The target was Ubiquitin-related modifier 1 from Yarrowia.

Target sequence: MQITVEFSGGLETAFDGNKKHVLDVPEGSSVNWLLHHMVETLMPDHKREEGKNIFLQDESVRPGVLVLINDSDWELEGEDQYILQPRDVIIFASTLHGG

Starting binder sequence: SEEIVRRVGRRQADALIEEVPRFVGRAESIVRALDRGDFRRAYTSVELLLERHGDELSEKRQIDLRALMRLLAAAAQ

Here is the predicted structure of the unmutated complex.
């Protein structure tokens, strides 16, 4: 099934600056699965550890990362246990840059 | 003060729901961030809302949300 992932707030640097990714993922995949899939497939091998450090902590997103699932904060959707649906749009944005 | 930012934020969340009811989830998440003092999260959420969906909002709503962003930026420092 097809989903869209978007990055902002500097997180796109972990993905070669590419802000928008259209992905084909297995039905029944969780957001937790997606996090690890993106690390394994979208981060360059030589920068994967650096990319993980700005994106993940303790097997989930870092505390300063906002996650929106179809315009709703993932806190309302079950966080990383949310099961992806066809045409979902998942946004990851760092909140650590100054205003 | 933080209480003023929370009160303004709640008012703007309510106005957002009234104008565009499908944003109730976003409005609720903004209020949750405000209640726990996470003003950077609230700021980023409002910023993304305006960037991705600003053309779905009235000019008044856009102006008021940008004013809220200024309060949030100040409170986050």
């Amino acid at each position: 099934m097809q989903i869209t992932v978007e990055f902002s707030g500097g997180l796109e640097t972990a993905f070669d600056g590419n802000k928008k990714h259209v992905l084909d993922v297995p039905e029944g995949s969780s957001v937790n699965w997606l996090l690890h899939h993106m690390v394994e497939t979208l981060m360059p091998d030589h920068k994967r550890e650096e990319g993980k450090n700005i994106f993940l902590q303790d097997e989930s997103v870092r505390p300063g990362v906002l996650v929106l699932i179809n315009d709703s904060d993932w806190e309302l959707e079950g966080e990383d246990q949310y099961i992806l649906q066809p045409r979902d749009v998942i946004i990851f944005a760092s909140t650590l840059h100054g205003g | 003060s933080e209480e003023i930012v929370r009160r303004v934020g709640r008012r703007q969340a309510d106005a957002l729901i009234e104008e565009v009811p499908r944003f109730v989830g976003r409005a609720e998440s903004i209020v949750r961030a405000l209640d726990r003092g996470d003003f950077r999260r609230a700021y980023t959420s409002v910023e993304l809302l305006l960037e991705r969906h600003g053309d779905e909002l009235s000019e008044k709503r856009q102006i008021d949300l940008r004013a809220l962003m200024r309060l949030l930026a100040a409170a986050a420092q």

All structures here came from modelling, and every effect on binding was a prediction drawn from those structures, never a measurement.

## Candidate 1: position 29

The substitution S29→K, in the binder's second helix, was predicted to impair binding severely. The serine had rested against the target's D73, but with lysine the binder could not be placed reliably. A positive charge beside an aspartate looks attractive, so length was the more likely problem. The starting design remained the running best.

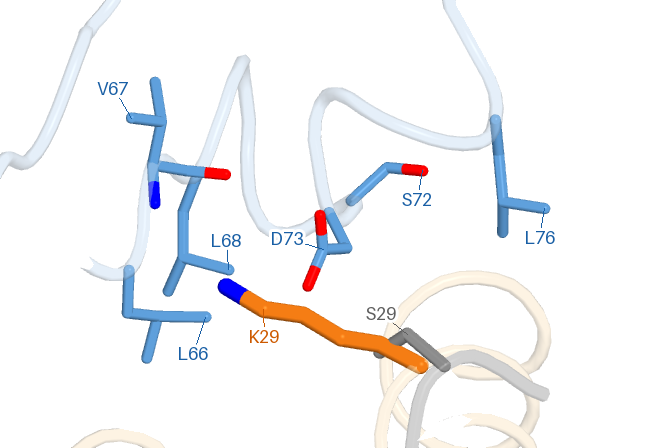
S29→K laid onto the earlier pose near the target's S72, D73 and L76, with the old side chain in gray, the new one in orange and target residues in blue. Only one of the repeated predictions is pictured each time, with dashes for its possible hydrogen bonds; the text follows the consensus of the predictions, so the two can differ.

## Candidate 2: positions 32, 41 and 45

Combining R32→Y in helix 2 with R41→Y and S45→D in helix 3 made the binder far less likely to bind, by the model. R32 had lain against the target's L76, R41 had touched L66 and formed salt bridges with D73 and E75, and S45 had only grazed L66. No dependable pose remained. Removing positive charge and adding negative charge near an acidic patch probably hurt, though no single substitution could be blamed from this candidate.

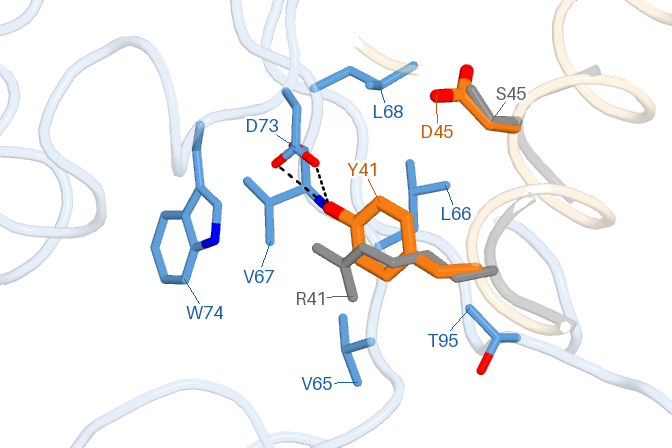
R41→Y and S45→D, with target residues including L66, D73 and T95.

## Candidate 3: position 56

E56→R, in helix 3, was predicted to be neutral. Neither side chain made lasting contact with the target, which probably explains why even a charge reversal mattered so little. The starting design stayed in place.

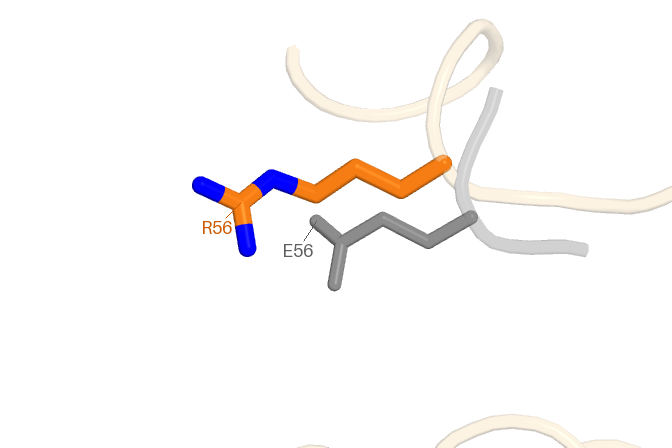
E56→R, with no target residue near enough to be drawn.

## Candidate 4: positions 36, 47 and 52

With R36→K in helix 2, plus E47→K and R52→Y in helix 3, the modelled interaction was about as strong as before. K36 preserved the salt bridge to the target's E75. E47 had brushed the target's H97, whereas K47 lay against G99. Y52 replaced a salt bridge to the target's E6 with a hydrogen bond and packing, and still touched I91. Elsewhere, the binder's R26 lost its hydrogen bond to the backbone of the target's D71. These shifts may have been minor or may have cancelled out, and none of the substitutions was kept.

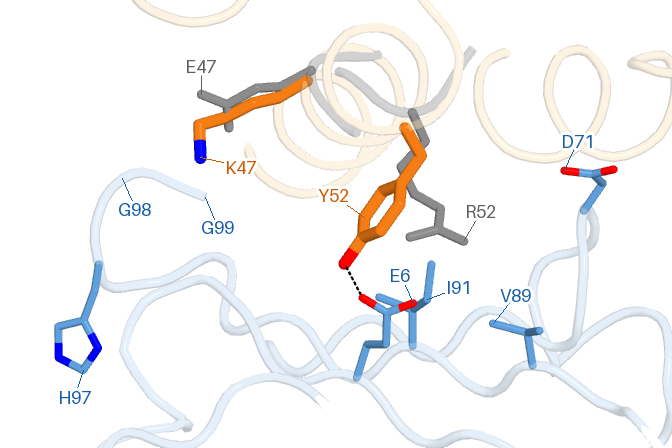
R52→Y and E47→K, with target residues including E6, I91, H97 and G99.

## Candidate 5: position 22

R22→E, in the loop before helix 2, was predicted to be highly deleterious. The arginine had made only glancing contact with the target's D71, yet the glutamate version had no convincing pose. So faint a contact hardly explained the loss, though repulsion between the new glutamate and D71 was a plausible cause. The substitution was dropped.

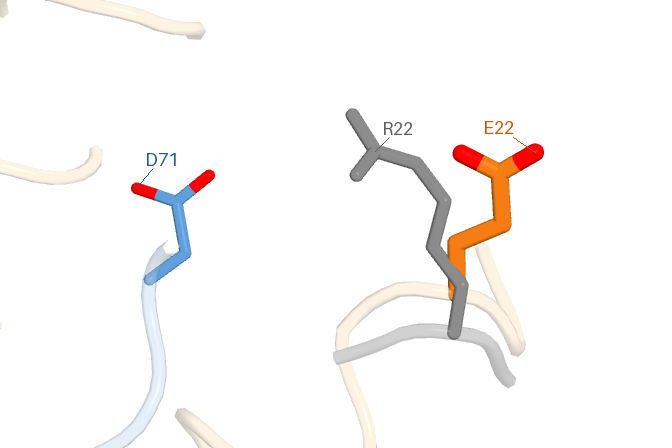
R22→E beside the target's D71.

## Candidate 6: position 26

The model predicted that R26→I, in helix 2, would improve binding. The arginine had formed a salt bridge with the target's D71 and a hydrogen bond to its backbone. Isoleucine gave up the charge pairing, and the two residues were now hydrogen bonded backbone to backbone. Meanwhile, the binder's R52 gained a salt bridge to D71, and its L48 settled against the target's L68. A nonpolar side chain may have suited the neighborhood of that leucine better, with R52 taking over the electrostatic role. This became the running best.

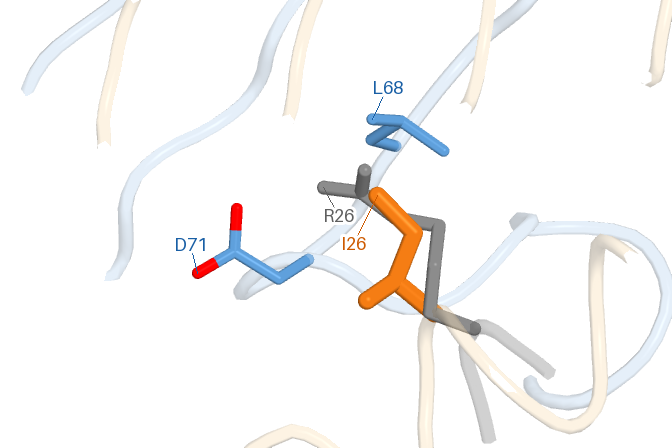
R26→I next to the target's L68 and D71.

## Candidate 7: position 41

On its own, R41→Y in helix 3 made the modelled interaction much weaker. Arginine had laid its chain against the target's L66 while pairing with both D73 and E75. Tyrosine could not supply that charge, and no reliable pose was found. This suggested that R41→Y could have been enough to account for candidate 2. The running best kept R41.

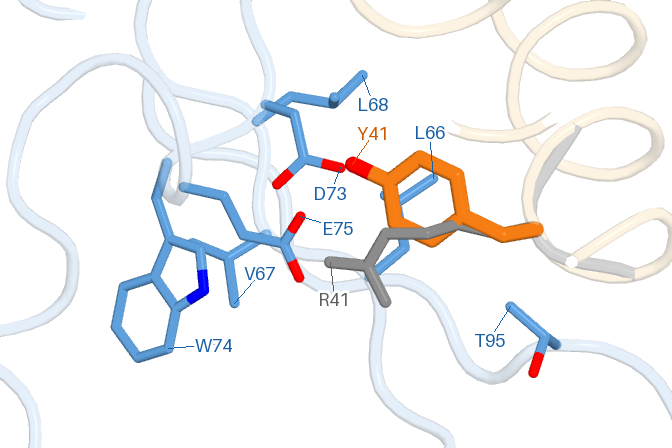
R41→Y laid onto the earlier pose, near the target's L66, D73 and E75.

## Candidate 8: positions 44 and 45

The paired helix 3 substitutions T44→N and S45→N were predicted to be very harmful. T44 had nestled against the target's L66 and T95, with S45 at the fringe of L66, and the new candidate had no well-defined placement. Asparagine lacks threonine's methyl group and is bulkier than serine, so polar amides may have fitted poorly against the leucine. Their separate effects were unknown, and both were discarded.

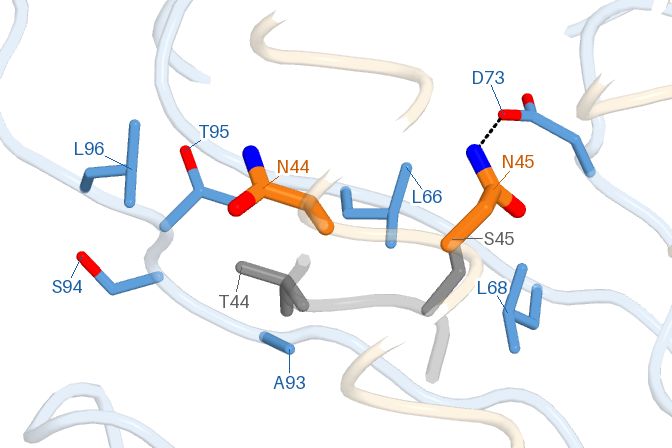
T44→N and S45→N, with target residues including L66, L68 and T95.

## Candidate 9: position 29

S29→T, in helix 2, was predicted to be beneficial. In the running best, serine touched the target's D73 and hydrogen bonded to its backbone, and threonine did both as well. The binder's I26 also gained contact with the target's L68. Threonine keeps the hydroxyl and adds just a methyl group, which may have tightened the fit without the crowding suspected for lysine. T29 was carried forward.

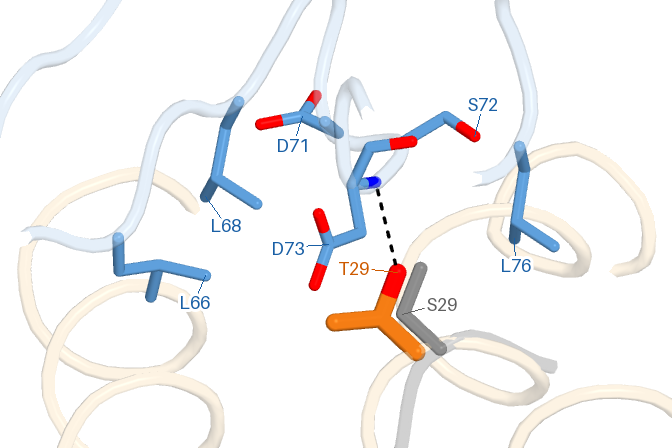
S29→T, with target residues including L68, S72 and D73.

## Candidate 10: position 48

Predicted binding hardly changed with L48→E, in helix 3. Leucine had sat against the target's I91, whereas glutamate made no consistent contact. However, the binder also adopted a different pose, so this was weak evidence that the original arrangement could accept a charge there. The running best retained leucine.

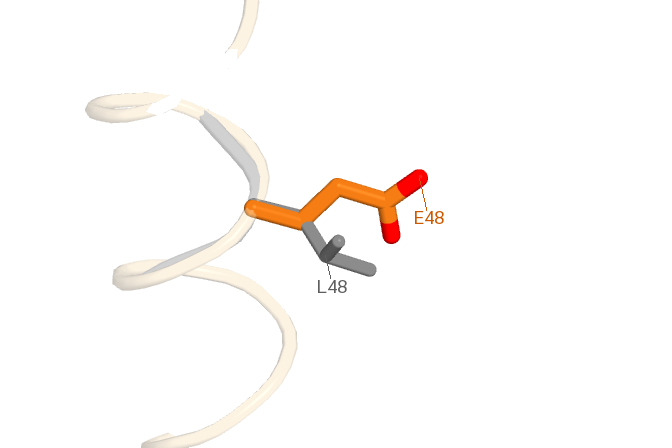
L48→E with the old binder laid onto the new pose, and no target residue close enough to be drawn.

## Candidate 11: position 29

T29→H, in helix 2, left the binder much less likely to bind, by the model. Threonine had fitted against the target's D73 and hydrogen bonded to its backbone, while histidine yielded no trustworthy pose. Taken with the lysine result, this pointed to a tight site with room for serine or threonine but little more. T29 stayed.

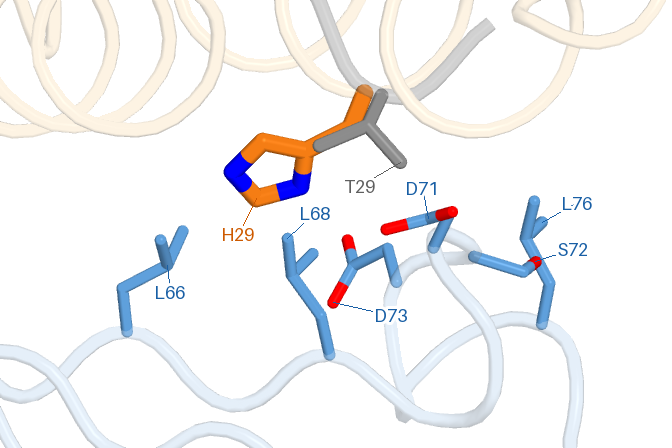
T29→H, with target residues including S72, D73 and L76.

## Candidate 12: position 26

Shortening a helix 2 side chain with I26→V was predicted to impair binding. Isoleucine had touched the target's L68 and D71 and shared a backbone hydrogen bond with D71. Valine kept only the packing against D71. Being one carbon shorter, it apparently could not reach L68, which suggested that size mattered here along with nonpolar character. The running best was unchanged.

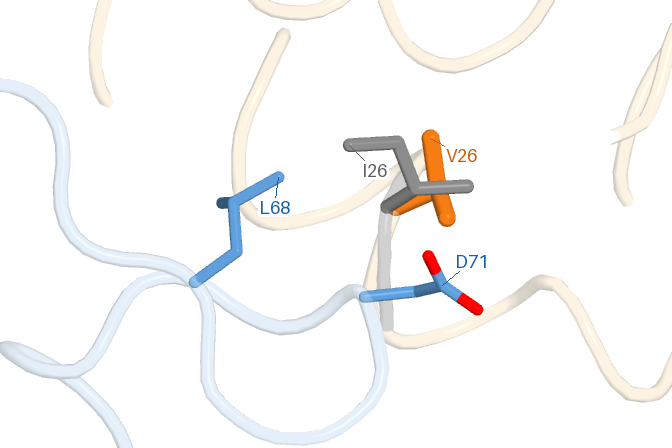
I26→V beside the target's L68 and D71.

## Candidate 13: positions 23 and 32

Together, F23→L in the loop before helix 2 and R32→L within that helix made the modelled interaction stronger. Position 23 had no persistent target contact before or after. R32 had formed a salt bridge with the target's E75 and touched L76, while L32 gave up the bridge and packed against both D73 and L76. The binder's Y43 also gained contact with the target's G99, and its L48 lost contact with I91.

Leucine meeting leucine was a plausible source of the gain, but an indirect effect of F23→L could not be excluded. Both substitutions entered the running best.

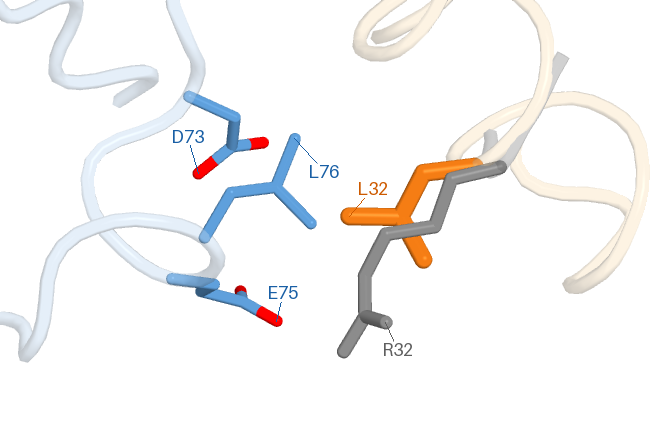
R32→L near the target's D73, E75 and L76.

## Candidate 14: position 26

I26→Y, in helix 2, was predicted to be harmless but no improvement. In the current running best, isoleucine touched only the target's D71. Tyrosine kept that contact and the backbone hydrogen bond and also reached L68, but the binder's R52 lost its salt bridge to D71. Gain and loss may have offset each other, and isoleucine was retained.

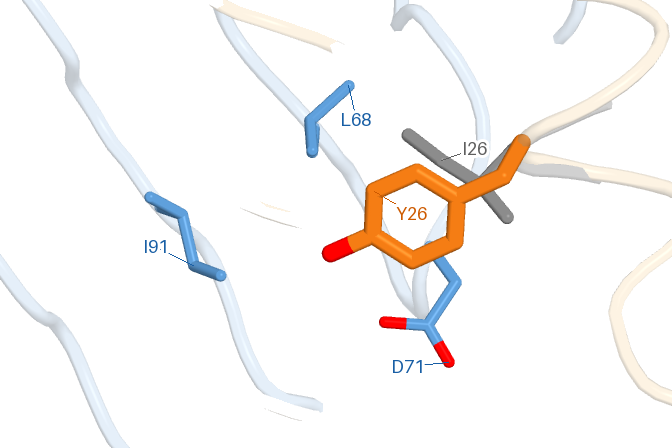
I26→Y with the target's L68, D71 and I91.

## Candidate 15: position 28

Removing a charge from helix 2 with E28→Q had no clear effect on predicted binding. Both side chains merely skimmed the target's L76, consistent with a position at the rim of the interface. The binder's Y43 lost contact with the target's G99 at no apparent cost. The substitution was not adopted.

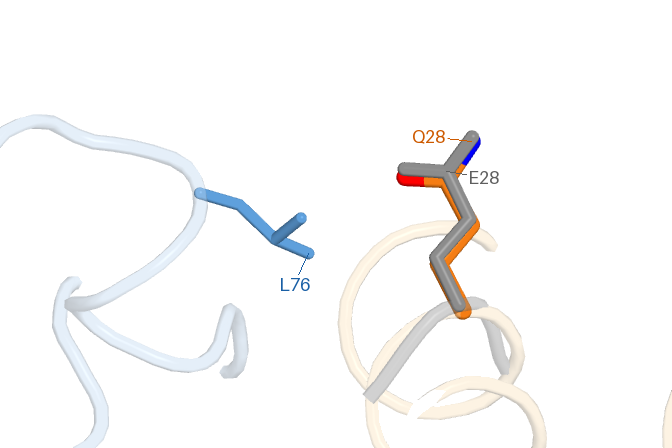
E28→Q near the target's L76.

## Candidate 16: positions 15, 26 and 52

The combination of A15→L in helix 1, I26→Y in helix 2 and R52→H in helix 3 was predicted to be helpful. Position 15 stayed out of regular contact with the target. Y26 again added packing on the target's L68 while preserving the interactions with D71. R52 had formed salt bridges with the target's E6 and D71, whereas H52 hydrogen bonded to E6 and stayed against I91. The binder's L48 also regained contact with I91.

Since I26→Y alone had been neutral, the gain presumably required at least one of the other substitutions. Histidine may have fitted better beside tyrosine, or L15 may have steadied the binder's fold. All three were carried into the running best.

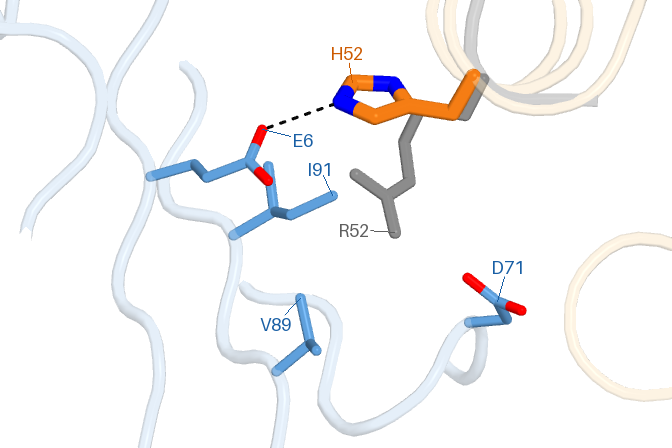
R52→H with the target's E6, D71, V89 and I91.

## Candidate 17: position 26

Y26→M, in helix 2, was predicted to be neutral. Methionine reproduced tyrosine's packing on the target's L68 and D71, along with the backbone hydrogen bond. An aromatic ring therefore seemed unnecessary, provided the side chain offered enough nonpolar bulk. Tyrosine stayed in the running best.

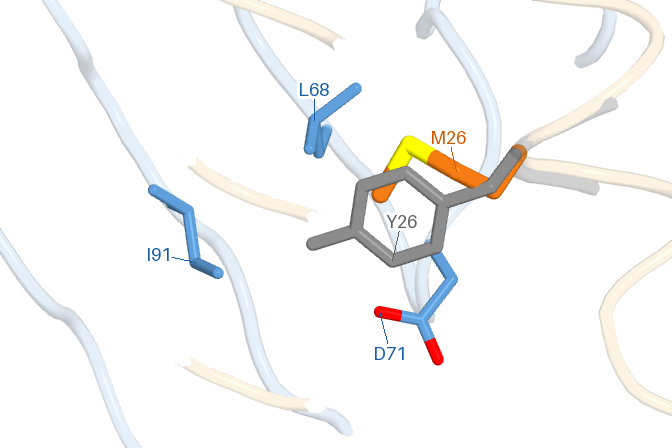
Y26→M with the target's L68, D71 and I91.

## Candidate 18: position 40

After R40→D, in helix 3, the binder was about equally likely to bind, by the model. Arginine had leaned on the target's H97, while aspartate touched G98, and the binder's R41 lost contact with the target's T95. R40 had no salt bridge to lose, which may explain why the charge reversal was tolerated. It was not kept.

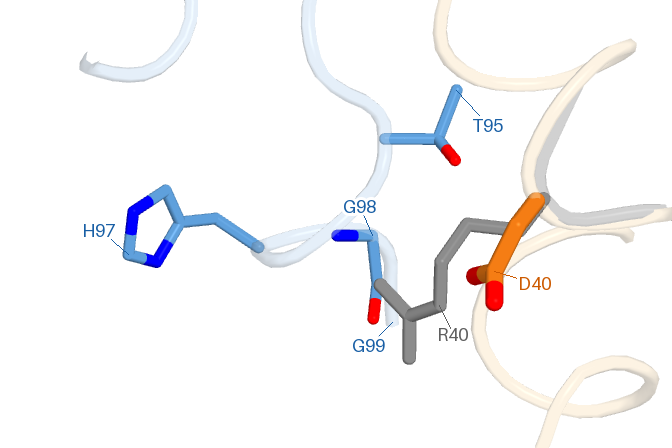
R40→D near the target's T95, H97, G98 and G99.

## The overall best and what the target favored

Candidate 16 was the overall best, with a confidently modelled interface and much better predicted binding than the start. It carried A15→L, F23→L, R26→Y, S29→T, R32→L and R52→H.

Final binder sequence: SEEIVRRVGRRQADLLIEEVPRLVGYAETIVLALDRGDFRRAYTSVELLLEHHGDELSEKRQIDLRALMRLLAAAAQ

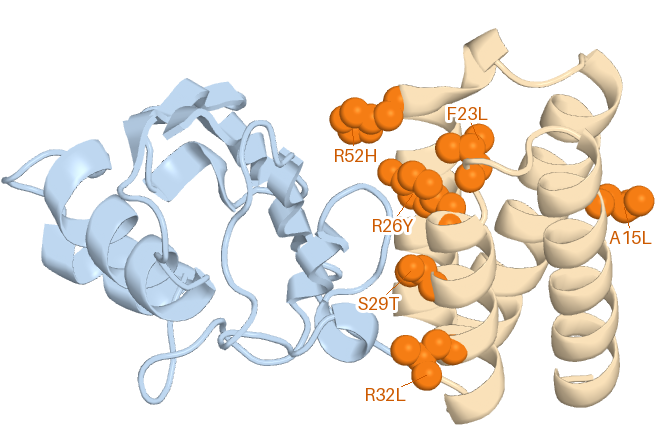
The final complex, with the target in pale blue, the binder in pale orange and side chains that differ from the start as orange spheres.

The predictions favored a binder whose second and third helices covered the target's L66, L68, L76 and I91 while meeting the acidic residues around them. In helix 2, position 26 did best with a sizeable, largely nonpolar side chain near the target's L68 and D71: isoleucine, tyrosine or methionine. Position 29 needed a small hydroxyl-bearing residue against the target's D73, preferably threonine. Leucine at 32 suited the target's L76, though it was never tested alone, and either arginine or lysine at 36 paired with E75.

In helix 3, the predictions favored arginine at 41 to bridge the target's D73 and E75, and the original T44 and S45 beside L66. L48 and H52 covered the target's I91, with H52 hydrogen bonding to E6 and H53 to D71, although their individual contributions were not established. Binder positions 28, 40 and 56 tolerated the charge changes tried.

The changes to avoid, by the model, were lysine or histidine at 29, valine at 26, tyrosine at 41, paired asparagines at 44 and 45, and glutamate at 22. Extra salt bridges were not a goal in themselves: those at 26, 32 and 52 were given up as predicted binding improved, while arginine at 41 appeared to be the one to protect.